# Designing a minibinder against limonene-1,2-epoxide hydrolase

Target, limonene-1,2-epoxide hydrolase from Acetobacteraceae: MSDAGETVRQFVASFEQRDADLLGTSFDDAIVFSNHGAPEVRGKENVVQVWKRVFETFAQVRFETIHQAVNGAIVLAEQIHHLALPGRESAPIPNMATYEVRNGRIVLWHDYSDGQSARAALNATKPLAASQS

Starting minibinder, 91 residues: MSNKITTKELRKMIREVAKEVIGDEIDDPEYHPDLIVIFPYAFFFYDSRYAYLKQKGGLSDEEIYELAKKELKEFIREEFEEVKEEIEEAR

Structure prediction before any mutation:
């Protein structure tokens, strides 16, 4: 696996720890992050803040890589984002992501998912037998 | 003063808009299966919008905070209008 591909696999695998500062260790200082349907976020501190709230919201966050292709510094990945709202079972949400990696750091990260499908998957989850806050 | 809205304040705003759009029949949208999904998108929208406005420049931190809040309320309203239509169609 190339250096860029390994960087992205390690970054993606780290989401399960739900630690936004840990994610930040993979970012270039001038990272550009975008999620489809939302404005672009620039800068490591800003992207870390976004993910701090995401981790406050979801009780579980796990990114599963289905396919990954690497061309030099560019990585394309088909993923399932397994997200659980508090007190509910995890929902599998299909996602496509692109990354650019330079000097072992992510300089660009674009996420693509269908918002309606994501809402439907999350809404279809069942409550856990023992509620969590 | 802090330039960042707390998650508690964001949840309060979302709850208020849900009642405006859908009505008082909704006790707590955080525990309604059709509504709970709006919360994470609202958080992401606010943080993304705040960051965009800050990088664009030309506004004070307080102006950015007020504008991002205003735009967030508009976004949330549109989302709850869509959910309201889905709920009514499912009946």
């Amino acid at each position: 696996m190339s250096d860029a591909g390994e960087t992205v696999r390690q970054f993606v695998a780290s989401f399960e720890q739900r630690d936004a500062d840990l994610l930040g260790t993979s970012f270039d200082d001038a990272i550009v992050f975008s999620n489809h349907g939302a404005p672009e976020v620039r800068g490591k501190e800003n992207v870390v803040q976004v993910w701090k709230r995401v981790f406050e919201t979801f009780a579980q966050v796990r990114f599963e890589t289905i396919h990954q292709a690497v061309n030099g510094a560019i990585v394309l990945a088909e993923q399932i984002h397994h997200l659980a709202l508090p007190g509910r079972e995890s929902a599998p949400i299909p996602n496509m992501a692109t990354y650019e990696v330079r000097n072992g750091r992510i300089v660009l990260w674009h996420d693509y998912s269908d918002g309606q499908s994501a809402r439907a998957a999350l809404n279809a989850t069942k409550p856990l037998a023992a509620s969590q806050s | 003063m802090s330039n960042k809205i707390t998650t508690k304040e964001l949840r309060k705003m979302i709850r208020e808009v849900a009642k405006e759009v859908i009505g008082d029949e909704i006790d707590d949208p955080e525990y309604h299966p059709d509504l709970i999904v709006i919360f994470p998108y609202a958080f992401f929208f606010y943080d993304s919008r705040y960051a965009y406005l800050k990088q664009k420049g030309g506004l004070s931190d307080e102006e950015i905070y007020e504008l991002a809040k205003k735009e967030l309320k508009e976004f949330i309203r549109e989302e709850f209008e869509e959910v309201k239509e889905e709920i009514e169609e499912a009946r």

The target site combined a helical face around Val50, Arg53 and Thr57, a loop containing Pro39, and a helix bearing Arg119, Leu122 and Asn123. The starting binder, the first baseline, met it mainly through its second helix. All structures and outcomes here were computed rather than measured, and real binding may differ.

## K4W, I5L and P33N

Together, these substitutions brought a large predicted gain and became the baseline. Binder Lys4 had made no lasting contact, whereas Trp4 lay against target Asn46, Gln49 and Val50. Leu5 kept the backbone hydrogen bond to target Arg53, and Asn33, like the proline, only grazed target Asn123. The broad indole was the likeliest contributor, though this variant did not isolate it.

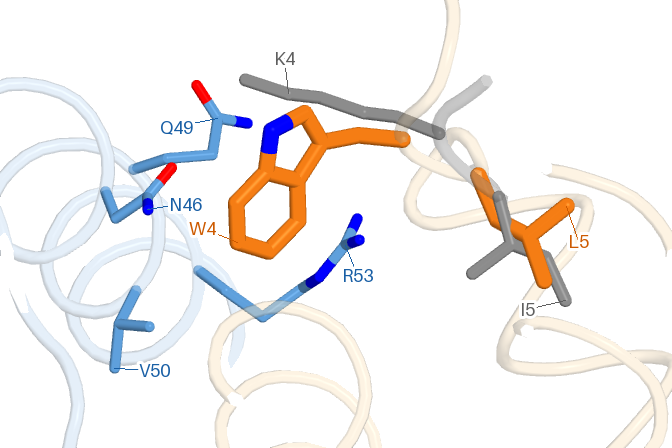
K4W and I5L by target Asn46, Gln49, Val50 and Arg53, with old side chains gray, new ones orange and target residues blue. Each close-up shows one of several predicted models, with close polar atoms joined by dashes; the description keeps to bonds found in a majority of the models.

## S48G

S48G was predicted to be very harmful. Binder Ser48 had brushed target Pro39, Glu40, Val41 and Val50, and glycine lost only the touch on Val50. So small a contact change suggests another cause, perhaps glycine's tendency to destabilize helices.

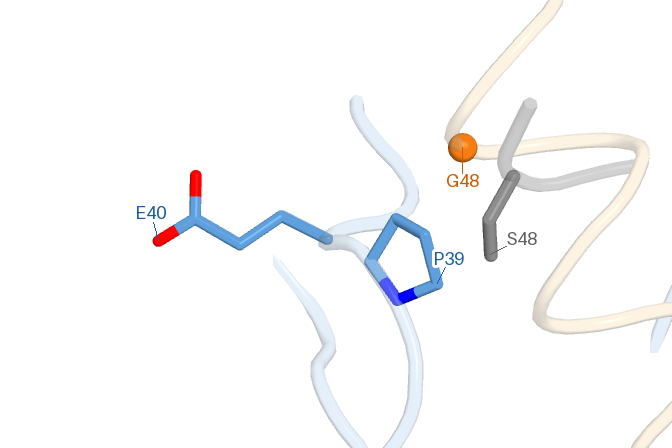
S48G near target Pro39 and Glu40, with the old binder laid onto the new pose.

## S48D and A51L

This pair came out behind in the prediction. Binder Asp48 made only light contacts, while Leu51 added target Val41 to alanine's contact with Asn46. Binder Trp4 lost Asn46 and gained target Arg53. Crowding by leucine or a charge beside the target's largely nonpolar loop residues could have been responsible.

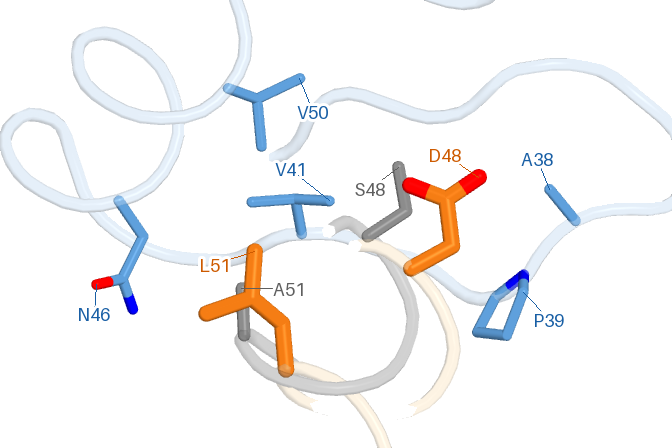
A51L and S48D among target Ala38, Pro39, Val41, Asn46 and Val50.

## A51R

A51R produced a large predicted loss. The binder's arginine hydrogen-bonded to target Asn46 and reached Gln49, but Trp4 again lost Asn46. Both larger residues tried at position 51 may have competed with the tryptophan for space.

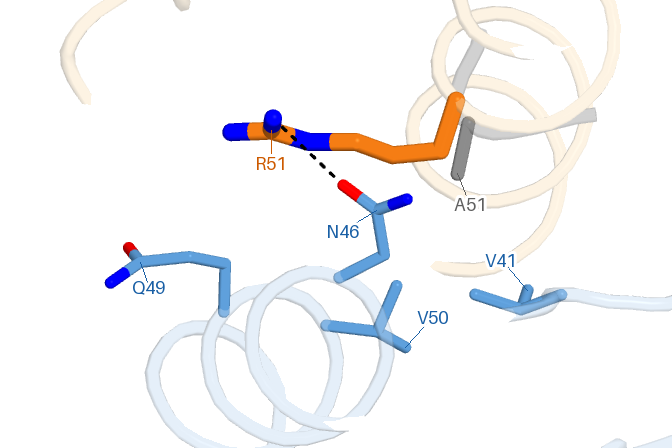
A51R beside target Val41, Asn46, Gln49 and Val50.

## D47E and Q55W

These substitutions were expected to reduce affinity sharply. Binder Glu47 preserved aspartate's salt bridge to target Arg53, and Trp55 rested on target Arg42 as glutamine had. Binder Trp4 lost target Asn46, so added bulk may have disturbed the fit, though neither substitution could be singled out.

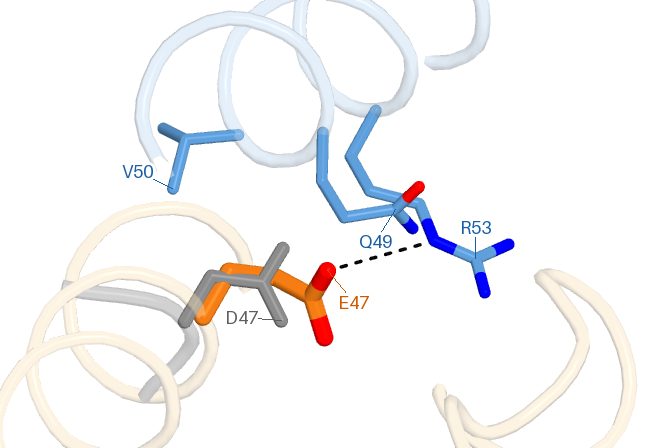
D47E near target Gln49, Val50 and Arg53.

## Y41K, F44Y and Q55Y

This variant fell far behind in the prediction. Binder Tyr41 had leaned on target Leu122, whereas Lys41 put a positive charge near target Arg119. Tyr44 retained phenylalanine's contacts with target Phe33, Asn35 and Val50 and added Ala38, and Tyr55 stayed on target Arg42. Trading packing for repulsion was a plausible, unisolated cause.

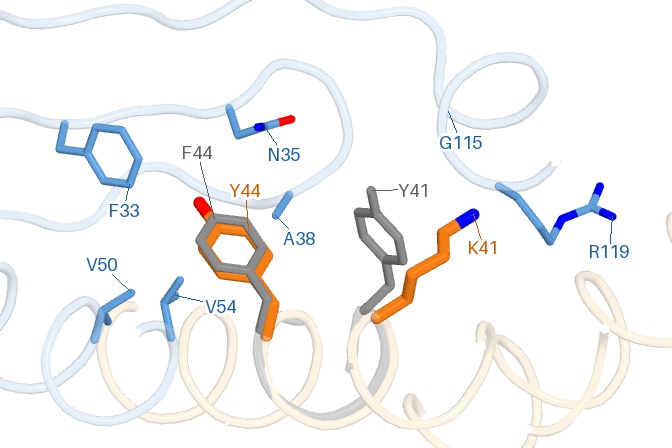
F44Y and Y41K with target residues including Phe33, Asn35, Val50 and Arg119.

## I38E, F44Y and E79Q

The combination was predicted to be strongly harmful. Binder Glu38 sat closer against target Arg119 than isoleucine had, but Gln79 gave up the salt bridge to that arginine. The pose shifted, and Tyr44 left target Phe33, Asn35 and Val50 for Arg53, Val54 and a hydrogen bond to Thr57. Binder Trp4 and Asp34 also lost contacts, leaving several possible causes.

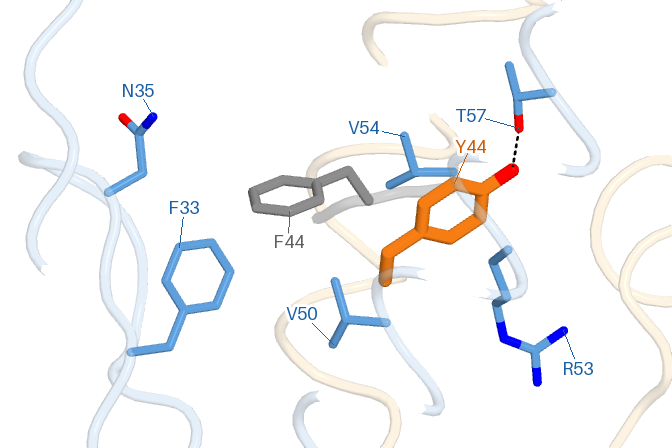
F44Y among target Phe33, Asn35, Val50, Arg53, Val54 and Thr57.

## T6E

T6E gave a large predicted loss. Binder Thr6 had only skimmed target Arg53, and the variant could not be placed reliably, so its contacts offered no explanation. Threonine just before a helix often caps it, a role glutamate may have filled poorly.

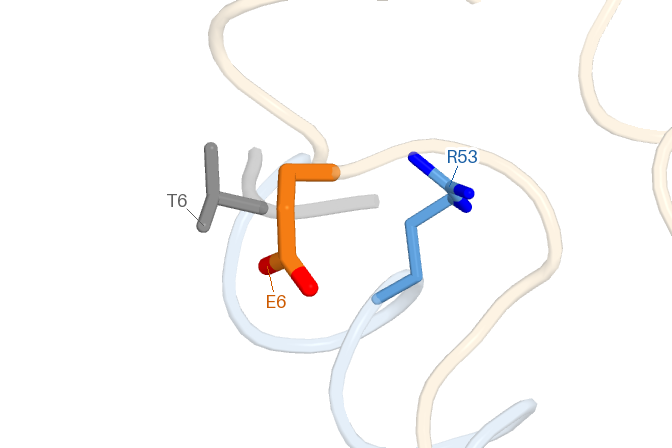
T6E near target Arg53.

## I36V

I36V was predicted to be harmless, with no real gain, and was not kept. Both binder side chains made only glancing contact with target Leu85, suggesting that the extra carbon mattered little.

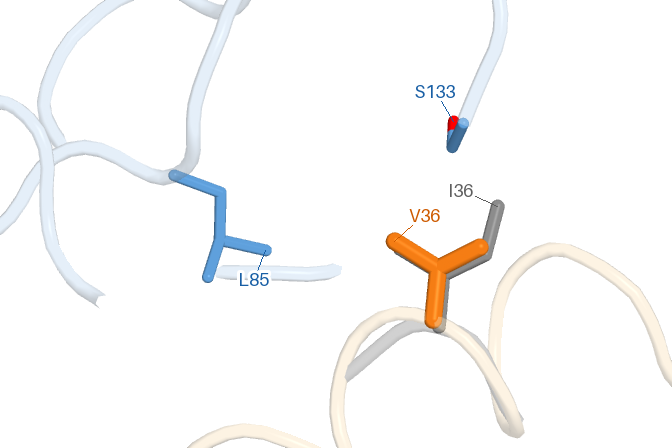
I36V near target Leu85 and Ser133.

## D34E

D34E was expected to reduce affinity. Binder Asp34 had hydrogen-bonded to target Asn123, which glutamate merely brushed. With the charge unchanged, the shorter side chain probably offered better geometry.

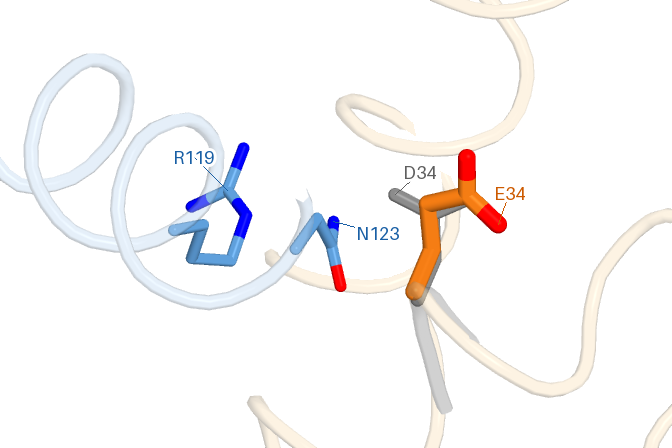
D34E beside target Arg119 and Asn123.

## W4Q

With W4Q, the design came out far behind in the prediction. The binder's packing against target Asn46, Gln49 and Val50 dwindled to faint contacts with Gln49 and Arg53. This single substitution supported the tryptophan's importance, presumably as a wide, flat surface covering the target helix.

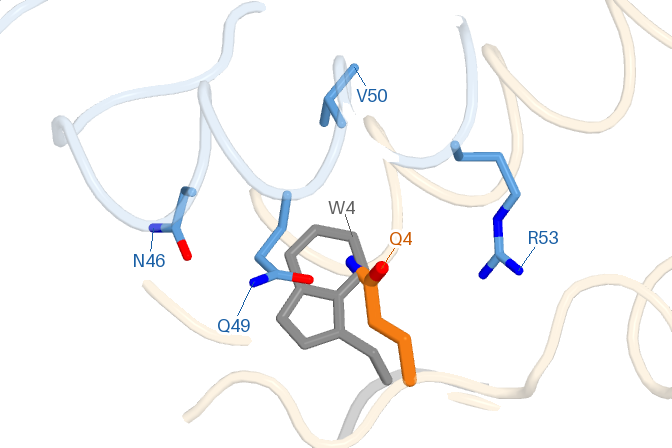
W4Q facing target Asn46, Gln49, Val50 and Arg53.

## L5K and P40I

These substitutions gave a predicted loss. Binder Lys5 kept the backbone bond to target Arg53, and Ile40 added target Thr57 and Leu85 to proline's contact with Phe58. However, binder Val37, Tyr41 and Phe43 lost target Asn123, Leu122 and Thr57, respectively. The branched isoleucine may have displaced its neighbors, although lysine could also have contributed.

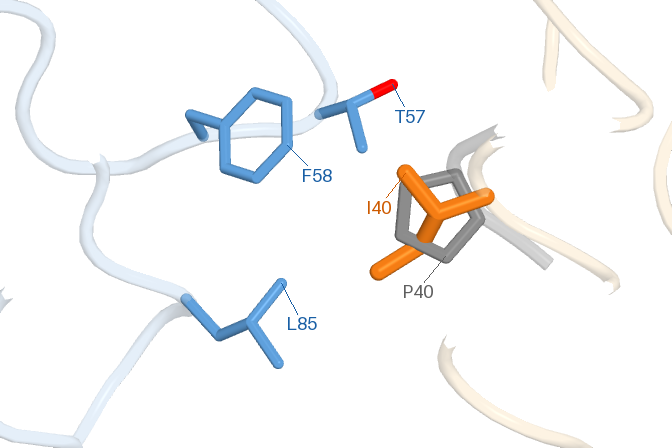
P40I against target Thr57, Phe58 and Leu85.

## Y52Q

Y52Q was predicted to be helpful and joined the baseline. Binder Tyr52 had contacted target Pro39 and Glu40. Glutamine kept only Pro39, but binder Phe45 and Ser48 now settled against that proline too. Removing the ring may have let the helix sit closer to the loop.

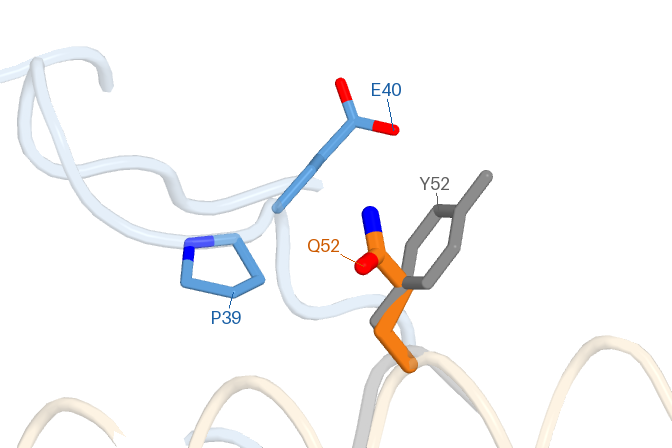
Y52Q beside target Pro39 and Glu40.

## P40A and Q55T

This pair was expected to enhance affinity and was carried forward. Binder Ala40 kept target Phe58 but gave up the contact with Leu85 that proline made in this baseline. Thr55 retained target Arg42 and added a hydrogen bond to Asn46. That bond or alanine's better helix propensity could explain the gain, but neither substitution was tested alone.

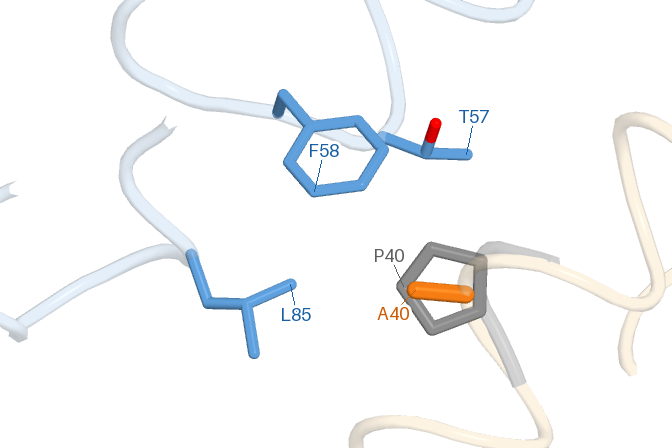
P40A near target Thr57, Phe58 and Leu85.

## W4T and I38D

A large predicted loss followed these substitutions. Binder Thr4 abandoned target Asn46, Gln49 and Val50 and only grazed Arg53, while Asp38 was as marginal to target Arg119 as isoleucine had been. The result echoed W4Q, though a cost from aspartate could not be excluded.

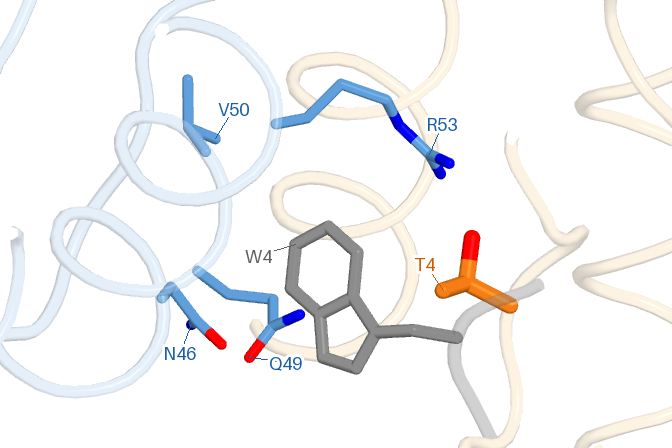
W4T by target Asn46, Gln49, Val50 and Arg53.

## D24G

D24G was predicted to be very harmful. Neither residue at this binder loop position made a stable target contact. Elsewhere, binder Ala40 lost target Phe58 and Asp34 gained a backbone bond to target Asn123. These changes did not readily explain the loss, and an effect on the binder's own fold was possible.

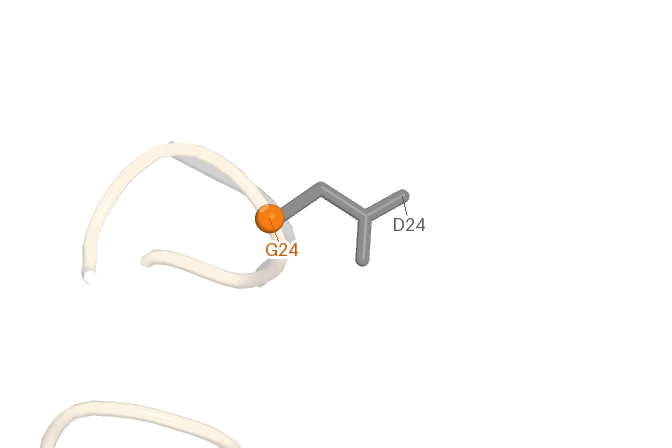
D24G, with no target residue close enough to be drawn.

## The final design

The best design carried K4W, I5L, P33N, P40A, Y52Q and Q55T. It came out far ahead of the start in the prediction, with a confidently modelled interface.

Final sequence: MSNWLTTKELRKMIREVAKEVIGDEIDDPEYHNDLIVIFAYAFFFYDSRYAQLKTKGGLSDEEIYELAKKELKEFIREEFEEVKEEIEEAR

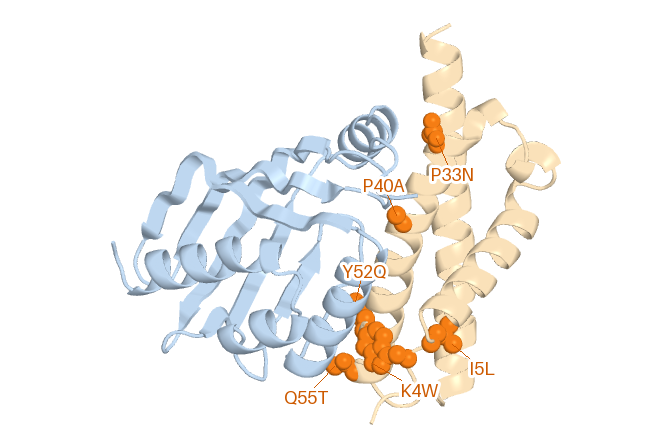
The final complex, with the target pale blue, the binder pale orange and side chains that differ from the start as orange spheres.

## What the target wants from a binder

The predictions favored a broad aromatic at binder position 4, where tryptophan covered target Asn46, Gln49 and Val50. The best design also placed binder Phe44 against target Phe33, Val50 and Val54, and Tyr41 against target Leu122, although neither was substituted alone. Acidic side chains met the target's arginines: binder Asp47 paired with Arg53, and Glu79, Glu82 and Glu86 with Arg119. Binder Leu5 and Thr7 hydrogen-bonded to target Arg53, and the short Asp34 suited target Asn123 better than glutamate did.

Along the binder's second helix, the predictions favored modest side chains: Ala40, Ser48, Ala51, Gln52 and Thr55, with the evidence at 40 and 55 coming only from combinations. They argued against enlarging position 51, putting glycine at 24 or 48, or glutamate at 6, and less directly against a positive charge near target Arg119. New contacts were often a poor trade when established ones were lost.